Client: The target is an archease domain-containing protein from Thermoanaerobaculum.

Target sequence: MGAVRFRQLPHTADVRLAVYGQNEEELMRHLALGIGHLVLGRTPQGPPKSSHHFPLPQDDLAARLVRVGNEVVFWLFAKGQVTVDVRLEGQDAELHLRPLSPRSTPHFEIKAVTFHALRPQARGKGGLAAVLTLDL

Starting minibinder: SSEEETEEILELLEEIFEDVADILNGGTIDLFVVSFPKEYVSDEQVRAVIKEVEEKHPDVTISLEIDGDYYWAIFTQ

The predicted pose of the binder on its target:
């Protein structure tokens, strides 16, 4: 389900991901799950086996999302660890991680996550959508 | 109310889907994926938004997948 379409992408494909969340933590979690889904063909799941705690920039949401996205990418491609959850702890974030299954081969590699846009709240309620570019 | 929240989310999704379709028609992006939680909207509501967008952008295909607690709308040309 889904994986066949990503297998048809050219090696130089440009990919954008939009994720929705009602708050910052949800956006970060959905970004992490979206990255995993795109790369692996299914949403990361299962109980975490480890975690990684790291500081976030203090100023704006865009910088914070980019920092989380790049941390997720690093752990996936450099350390073989899939992110199954993201939690905010004060001014820091915590990735909840599982080892990549030998049966789960990434369909492509992401080199970096960069920021594209935030969609403003319509009508003053609801959440935000964040759009990130995944550099392959 | 729950109905008002759902209407607001559907309007946001429609705006995002239209923007994504316009970006794809510009020819600079090969794949665009929009992810949003299933709990906010029904299958019927999401498919109605997709149909409306595809009618306006006949060169864009929007595939809807459900995986975990999320919809995954996958935009291709």
């Amino acid at each position: 389900m889904g994986a066949v379409r990503f297998r048809q992408l050219p090696h130089t494909a440009d990919v954008r991901l939009a994720v929705y969340g009602q708050n910052e933590e949800e956006l970060m979690r959905h970004l992490a799950l979206g990255i995993g889904h795109l790369v692996l063909g299914r949403t990361p799941q299962g109980p975490p086996k480890s975690s990684h705690h790291f500081p976030l920039p203090q100023d704006d949401l865009a910088a914070r999302l980019v920092r989380v996205g790049n941390e997720v990418v690093f752990w996936l491609f450099a350390k073989g660890q899939v992110t199954v959850d993201v939690r905010l702890e004060g001014q820091d974030a915590e990735l909840h991680l599982r080892p990549l299954s030998p049966r789960s081969t990434p369909h492509f590699e992401i080199k970096a996550v960069t920021f594209h846009a935030l969609r403003p709240q319509a009508r003053g309620k609801g959440g935000l959508a964040a759009v990130l570019t995944l550099d392959l | 109310s729950s109905e008002e929240e759902t209407e607001e989310i559907l309007e946001l999704l429609e705006e995002i889907f239209e923007d994504v379709a316009d970006i794809l028609n510009g020819g600079t992006i090969d794949l665009f994926v929009v992810s949003f939680p299933k709990e906010y909207v029904s299958d019927e509501q999401v498919r109605a938004v997709i149909k409306e967008v595809e009618e306006k952008h006949p060169d864009v295909t929007i595939s809807l997948e459900i995986d975990g607690d999320y919809y995954w709308a996958i935009f291709t040309q």

All structures and binding effects here are inferred by computation, not observed.

How would you tag the binder variant Glu15Lys+Thr28Phe+Tyr40Ile: better, worse or tie?

Consultant: Worse, as predicted, so the starting design remains the parent. The binder docks differently. Position 15, in its first helix, loses a salt bridge to target Arg119, and loop position 40 leaves target Tyr20 and Gln22. Loop residue Phe28 settles against target His30, Leu33 and Gly34. No substitution can be blamed individually.

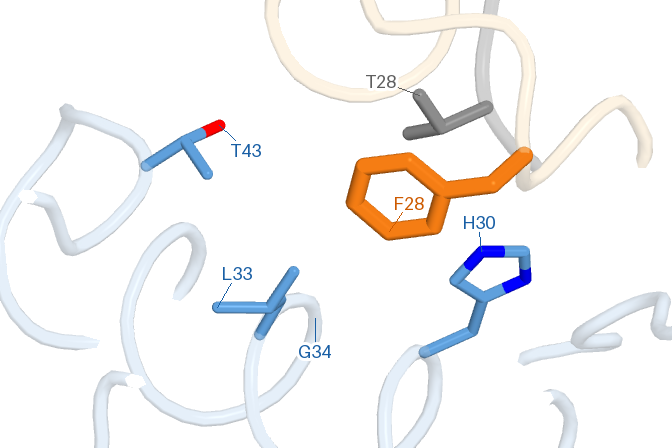
Thr28Phe near target His30, Leu33 and Gly34, with the old binder overlaid on the new pose (old side chain gray, new orange, target blue). Dashes in these pictures mark polar contacts in a single prediction; the text follows the consensus of the predictions, so the two can differ.

Client: Would leaving Glu7Arg off the panel mean missing a better binder?

Consultant: No, it is predicted to bind about the same, and the parent stays. Neither residue at this first-helix position keeps a steady hold on the target, which probably explains why reversing the charge matters so little.

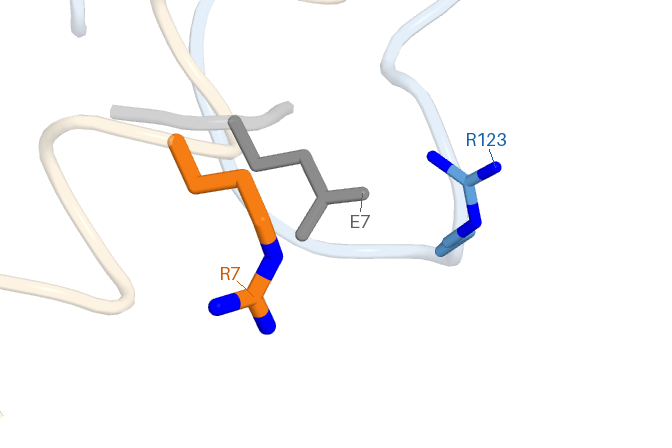
Glu7Arg with target Arg123.

Client: True or false: Ser63Glu would boost affinity.

Consultant: False; predicted affinity stays level, and we keep the serine. In the binder's second strand, Ser63 has no steady partner, while glutamate forms a salt bridge with target Arg5. An exposed ion pair may barely repay the cost of displacing water.

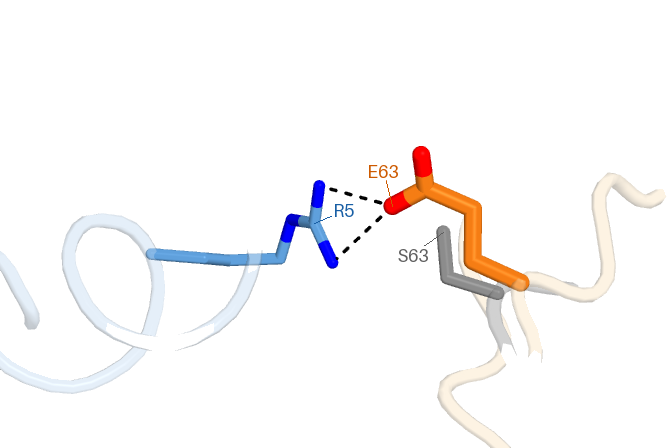
Ser63Glu with target Arg5.

Client: If Ser35Met were built, would it beat the parent?

Consultant: Most likely, yes, by the predictions, and it becomes the parent. Position 35 lies in the binder's first strand, which pairs with a target strand. Methionine keeps serine's backbone hydrogen bonds to target Ala18 and Tyr20 and adds packing against Val19 and His30. Its flexible, nonpolar chain seems to fill space that serine leaves empty, outweighing a lost bridge between binder Glu15 and target Arg119.

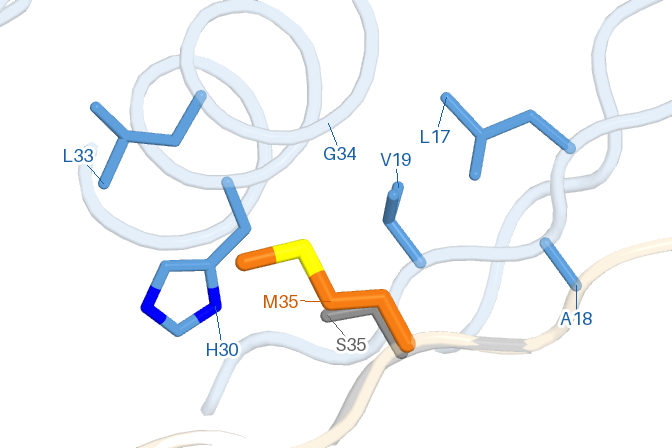
Ser35Met with target Ala18, Val19, His30 and Gly34.

Client: Imagine changing the parent only by Trp72Phe. How would affinity compare?

Consultant: Predicted affinity is higher, so Phe72 is carried forward. Tryptophan, in the binder's third strand, lies against target Gly34 and His37. Phenylalanine keeps only His37, while binder Met35 now reaches Gly34. The smaller ring may let the methionine settle closer to the target's helix.

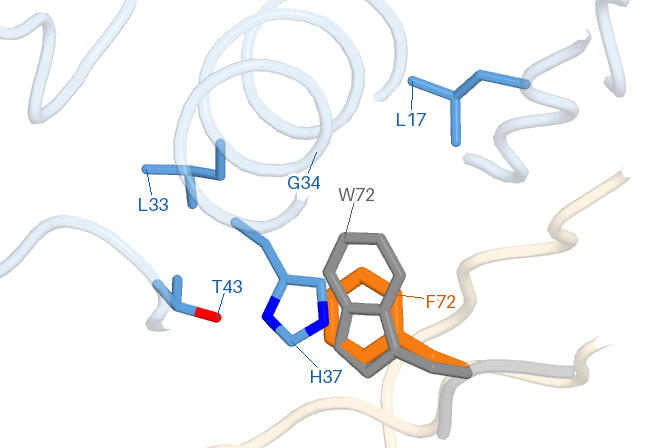
Trp72Phe with target Gly34 and His37.

Client: Relative to the parent, is Met35Lys tighter or looser?

Consultant: Far looser in the model, so methionine stays. The binder shifts to another pose, with Lys35 beside target Asp14. Its backbone bonds to target Ala18 and Tyr20 are gone, as is the packing on Val19, His30, Leu33 and Gly34. Burying a charge in the original site is probably too costly.

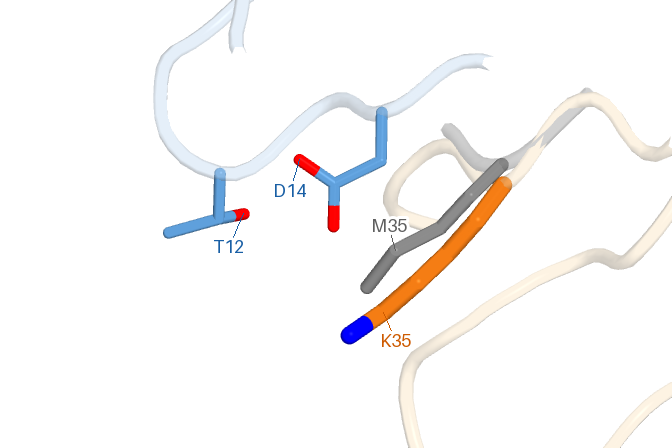
Met35Lys near target Thr12 and Asp14, with the old binder overlaid on the new pose.

Client: Better, worse or tie for Glu8Ala?

Consultant: A predicted tie, leaving the parent unchanged. Glu8, in the first helix, rests against target Lys125, whereas alanine only grazes Lys125 and Gly126. That contact with a target loop appears to be worth little in this design.

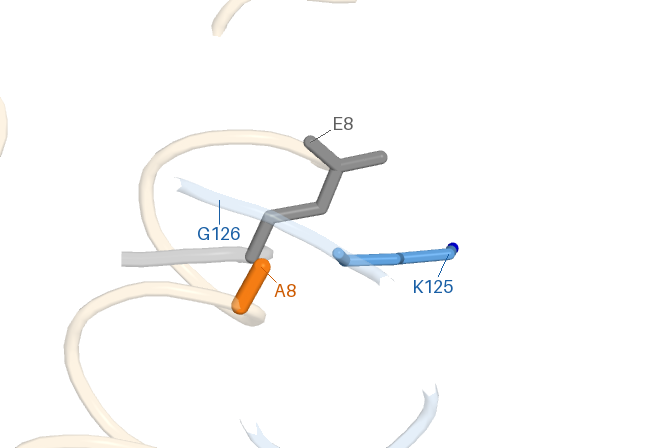
Glu8Ala with target Lys125 and Gly126.

Client: If I skip Ile23Ser, do I miss a better binder?

Consultant: Yes, keep it; it is predicted to bind better and becomes the parent. The contacts don't explain why. Ile23, in the first helix, only brushes target His116, and serine has no steady partner. Elsewhere, binder Glu5 loses a hydrogen bond to target Gln22, and binder Ile29 leaves target Asp14.

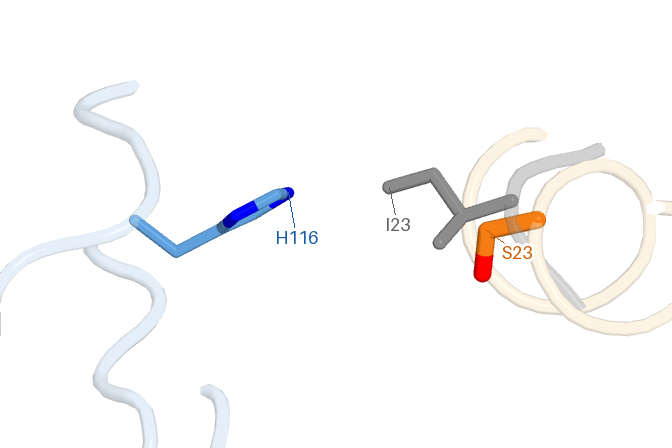
Ile23Ser with target His116.

Client: True or false: Leu31Asp+Met35Phe+Glu65Thr would raise affinity.

Consultant: False; computed affinity falls sharply, and the parent stands. In the first strand, Asp31 gives up leucine's packing on target Phe6 and Val15 and its backbone bond to Asp14. Phe35 reaches target His37 and Thr43 but loses Val19 and the backbone bond to Tyr20. Thr65, in the second strand, leaves target Gly2 and hardly meets His37. The strand pairing frays at both ends, a plausible cause, though the substitutions' shares can't be separated.

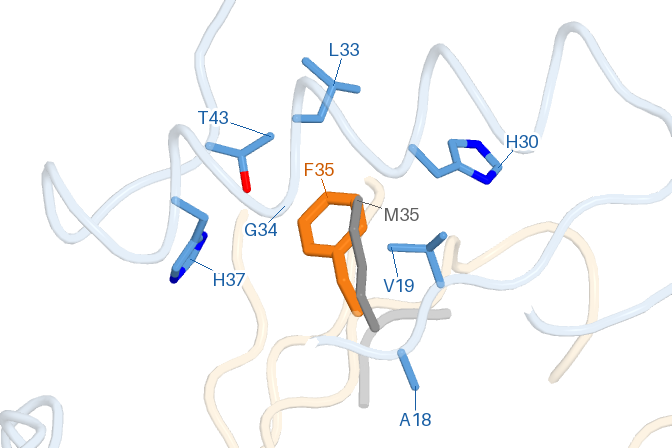
Met35Phe with target Val19, His30, His37 and Thr43.

Client: Supposing Glu65Lys were made, would it outdo the parent?

Consultant: Probably not; they are predicted to be even, so Glu65 stays. Glutamate rests on target Gly2, while lysine hydrogen-bonds to target His37 and the backbone of Gly41. Those bonds may simply replace ones made with water.

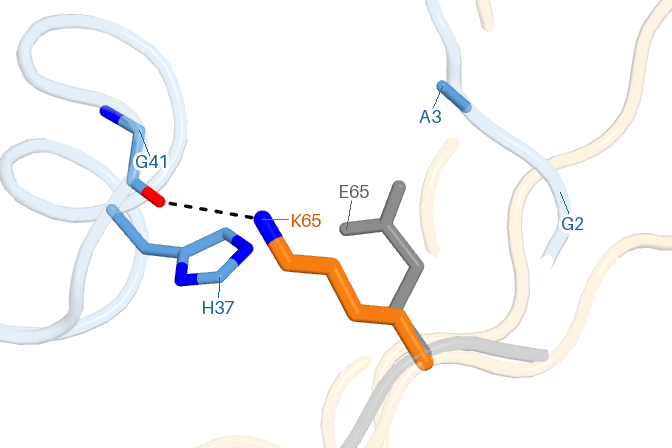
Glu65Lys with target Gly2, His37 and Gly41.

Client: Picture the parent with just Tyr70Phe. Where does affinity land?

Consultant: Roughly unchanged in the model, and tyrosine is retained. Both rings pack from the third strand against target His30, Leu33 and Thr43, suggesting that the hydroxyl adds little.

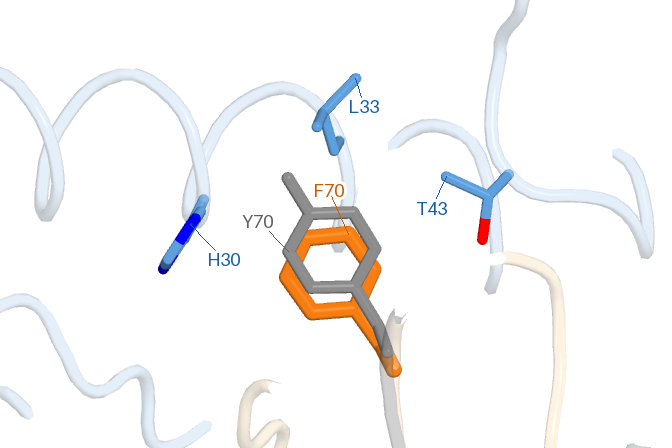
Tyr70Phe with target His30, Leu33 and Thr43.

Client: Does Thr28Glu+Ile29Val+Phe36Met bind more tightly or more loosely than the parent?

Consultant: More tightly, by prediction, and all three substitutions enter the parent. In the loop before the first strand, Thr28 only skims target Asp14, whereas Glu28 forms a salt bridge with target Arg16. Val29 keeps isoleucine's contact with Arg16 and adds Asp14. In the strand, Met36 packs on target Tyr20, which phenylalanine scarcely reaches. The binder's helix also gains contacts with target Tyr20, Arg119 and Gln121. Complementary charge and closer packing could both help, but the credit belongs to the set.

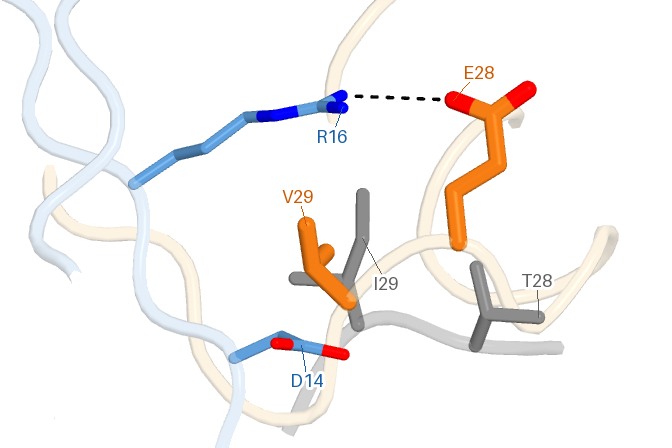
Ile29Val and Thr28Glu with target Asp14 and Arg16.

Client: What tag does Leu31Ile+Glu65Lys+Tyr70Phe get: better, worse or tie?

Consultant: Worse, in the predictions, so none is adopted. Ile31 keeps its backbone bonds but loses leucine's packing on target Phe6 and Val15. In this parent Glu65 has a salt bridge to target Arg7 and a hydrogen bond to His37, and lysine keeps neither. Phe70 packs as tyrosine does. The substitutions at 65 and 70 were neutral in an earlier parent, which casts suspicion on Ile31 without settling the matter.

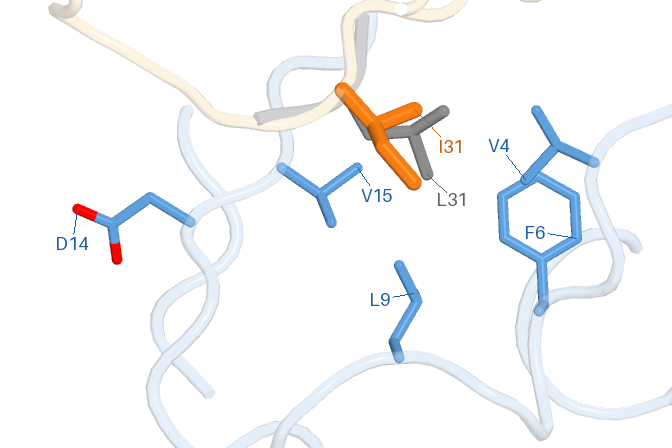
Leu31Ile with target Phe6, Leu9 and Val15.

Client: Would dropping Leu31Ile on its own cost me a better binder?

Consultant: No, drop it; predicted binding declines. Here isoleucine keeps leucine's partners, packing on target Phe6, Leu9 and Val15 and bonding to the backbone of Asp14 and Arg16. Farther off, binder Glu8 loses its hydrogen bond to target Gln121, and binder Asp67 its packing on target Thr43. The local contacts give no clear reason, though branching nearer the backbone may fit less well.

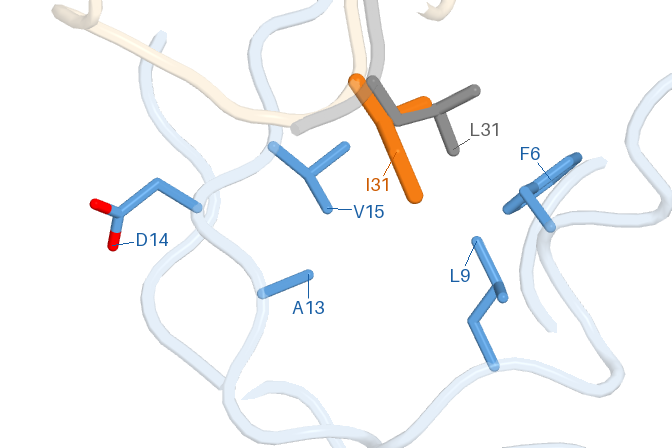
Leu31Ile with target Phe6, Leu9, Asp14 and Val15.

Client: True or false: Ser23Leu would strengthen binding.

Consultant: False; predicted affinity drops steeply, so serine remains. Either residue only grazes target Arg16, but along the same helix, binder Glu8 loses target Gln121 and Arg123, and binder Leu12 loses target Arg119. Since serine also beats isoleucine, a bulky nonpolar group here may indirectly disturb how the helix sits.

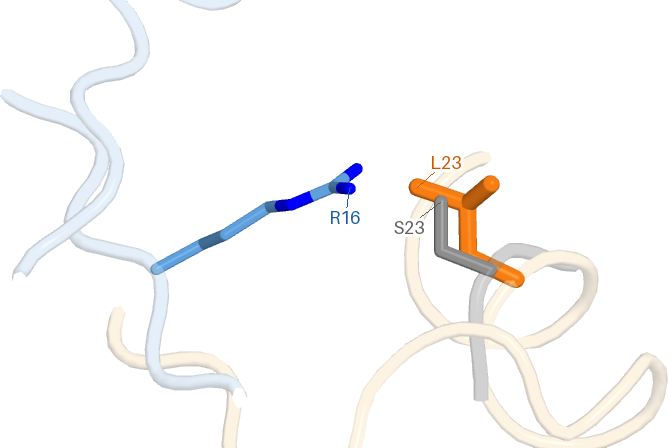
Ser23Leu with target Arg16.

Client: If we built Asp19His+Val33Ile+Tyr70Ser, would it beat the parent?

Consultant: Probably not; it is predicted to fall far short and is set aside. His19, in the first helix, forfeits aspartate's salt bridge to target Arg119. Ser70 loses the ring's packing on target His30, Leu33 and Thr43. Ile33, in the first strand, preserves valine's backbone bonds and its contacts with target Leu17 and Leu38. The lost bridge and ring are the likelier causes, though neither is tested alone.

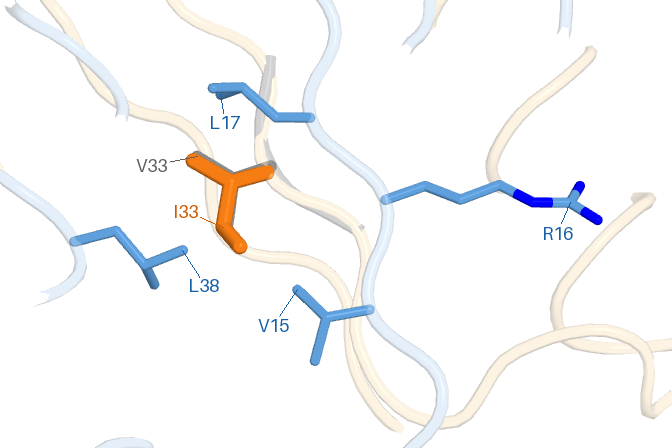
Val33Ile with target Leu17 and Leu38.

Client: Imagine the parent carrying Leu12Asp+Pro37Arg+Phe72Ile. How does affinity compare?

Consultant: It is predicted to be much lower, so the parent holds. Leu12, in the first helix, nestles among target Tyr20, Arg119, Gln121 and Leu128. Aspartate hydrogen-bonds to Tyr20 but loses Arg119 and Leu128. At the end of the first strand, Arg37 keeps proline's contact with target His30 but not Tyr20, while Ile72 still meets target His37. Placing a charge in leucine's niche may hurt, but any of the three could contribute.

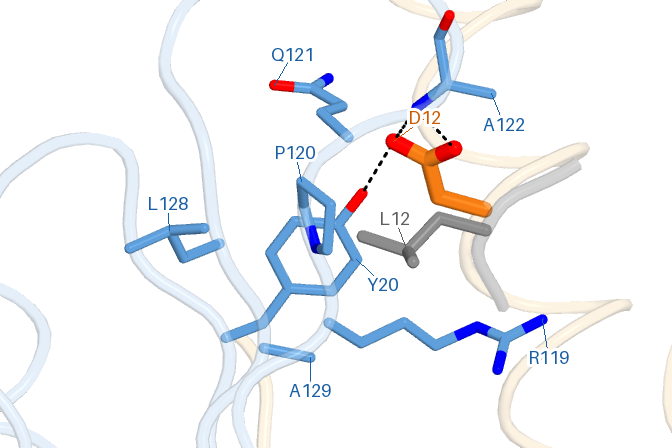
Leu12Asp with target Tyr20, Arg119, Gln121 and Leu128.

Client: Is Ile9Met+Glu28Met+Asp30Ser tighter or looser than the parent?

Consultant: Looser, as modelled, and it goes no further. Met9, in the first helix, packs on target Tyr20 as isoleucine does. Met28 loses the salt bridge to target Arg16. Ser30 relieves the like-charge pairing of binder Asp30 with target Asp14, but also loses the hydrogen bonds to that residue's backbone. The loop's weakened grip probably outweighs that relief, though the effects aren't separated.

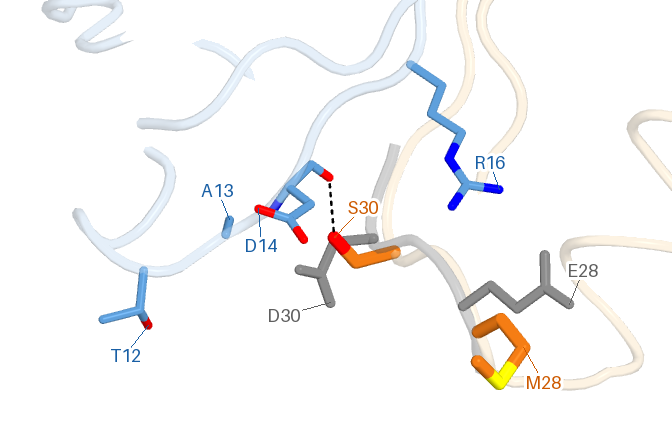
Asp30Ser and Glu28Met with target Ala13, Asp14 and Arg16.

Client: Would you tag Leu12Ser better, worse or tie?

Consultant: Worse, by prediction, so leucine stays. Serine hydrogen-bonds to target Tyr20 but gives up the packing on Arg119, Gln121 and Leu128. Binder Leu13 and Ile16 come to rest on Tyr20, apparently without making up the loss. As with aspartate, a polar bond seems a poor substitute for nonpolar bulk here.

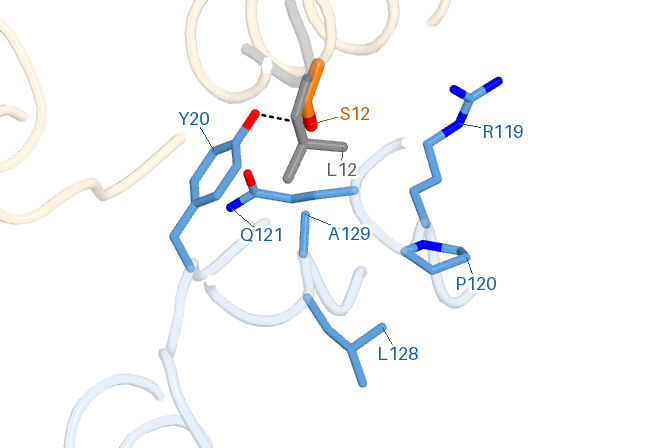
Leu12Ser with target Tyr20, Arg119, Gln121 and Leu128.

Client: Which design comes out best overall?

Consultant: The one carrying Ile23Ser+Thr28Glu+Ile29Val+Ser35Met+Phe36Met+Trp72Phe. It is predicted to bind far better than the start, with a confidently modelled interface.

Final sequence: SSEEETEEILELLEEIFEDVADSLNGGEVDLFVVMMPKEYVSDEQVRAVIKEVEEKHPDVTISLEIDGDYYFAIFTQ

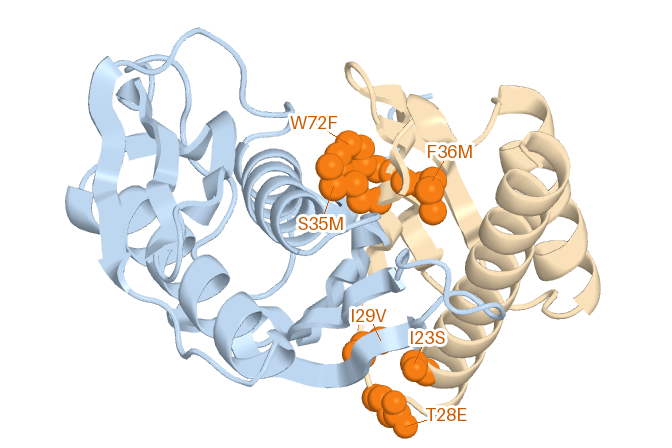
The final complex, with the target pale blue, the binder pale orange and side chains that differ from the start as orange spheres.

Client: What does this target want from a binder?

Consultant: The predictions favor a strand pairing, through binder residues 30 to 35, with the backbone of target Asp14, Arg16 and Ala18. Nonpolar side chains support it: leucine at 31 against target Phe6, Leu9 and Val15, and methionine at 35 against target Val19, His30 and Gly34. Beside the target's helix, they favor phenylalanine over tryptophan at binder position 72, and accept either tyrosine or phenylalanine at 70.

In the binder's helix, they favor leucine at 12, packed between target Tyr20 and Leu128, and a small serine at 23. The best design also sets binder Asp19 and Glu28 against target Arg119 and Arg16, though the evidence for those comes from combined substitutions.

They argue against lysine at binder position 35, isoleucine at 31, small polar residues at 12 and bulky nonpolar ones at 23. New polar contacts at 63 and 65 bring no predicted gain.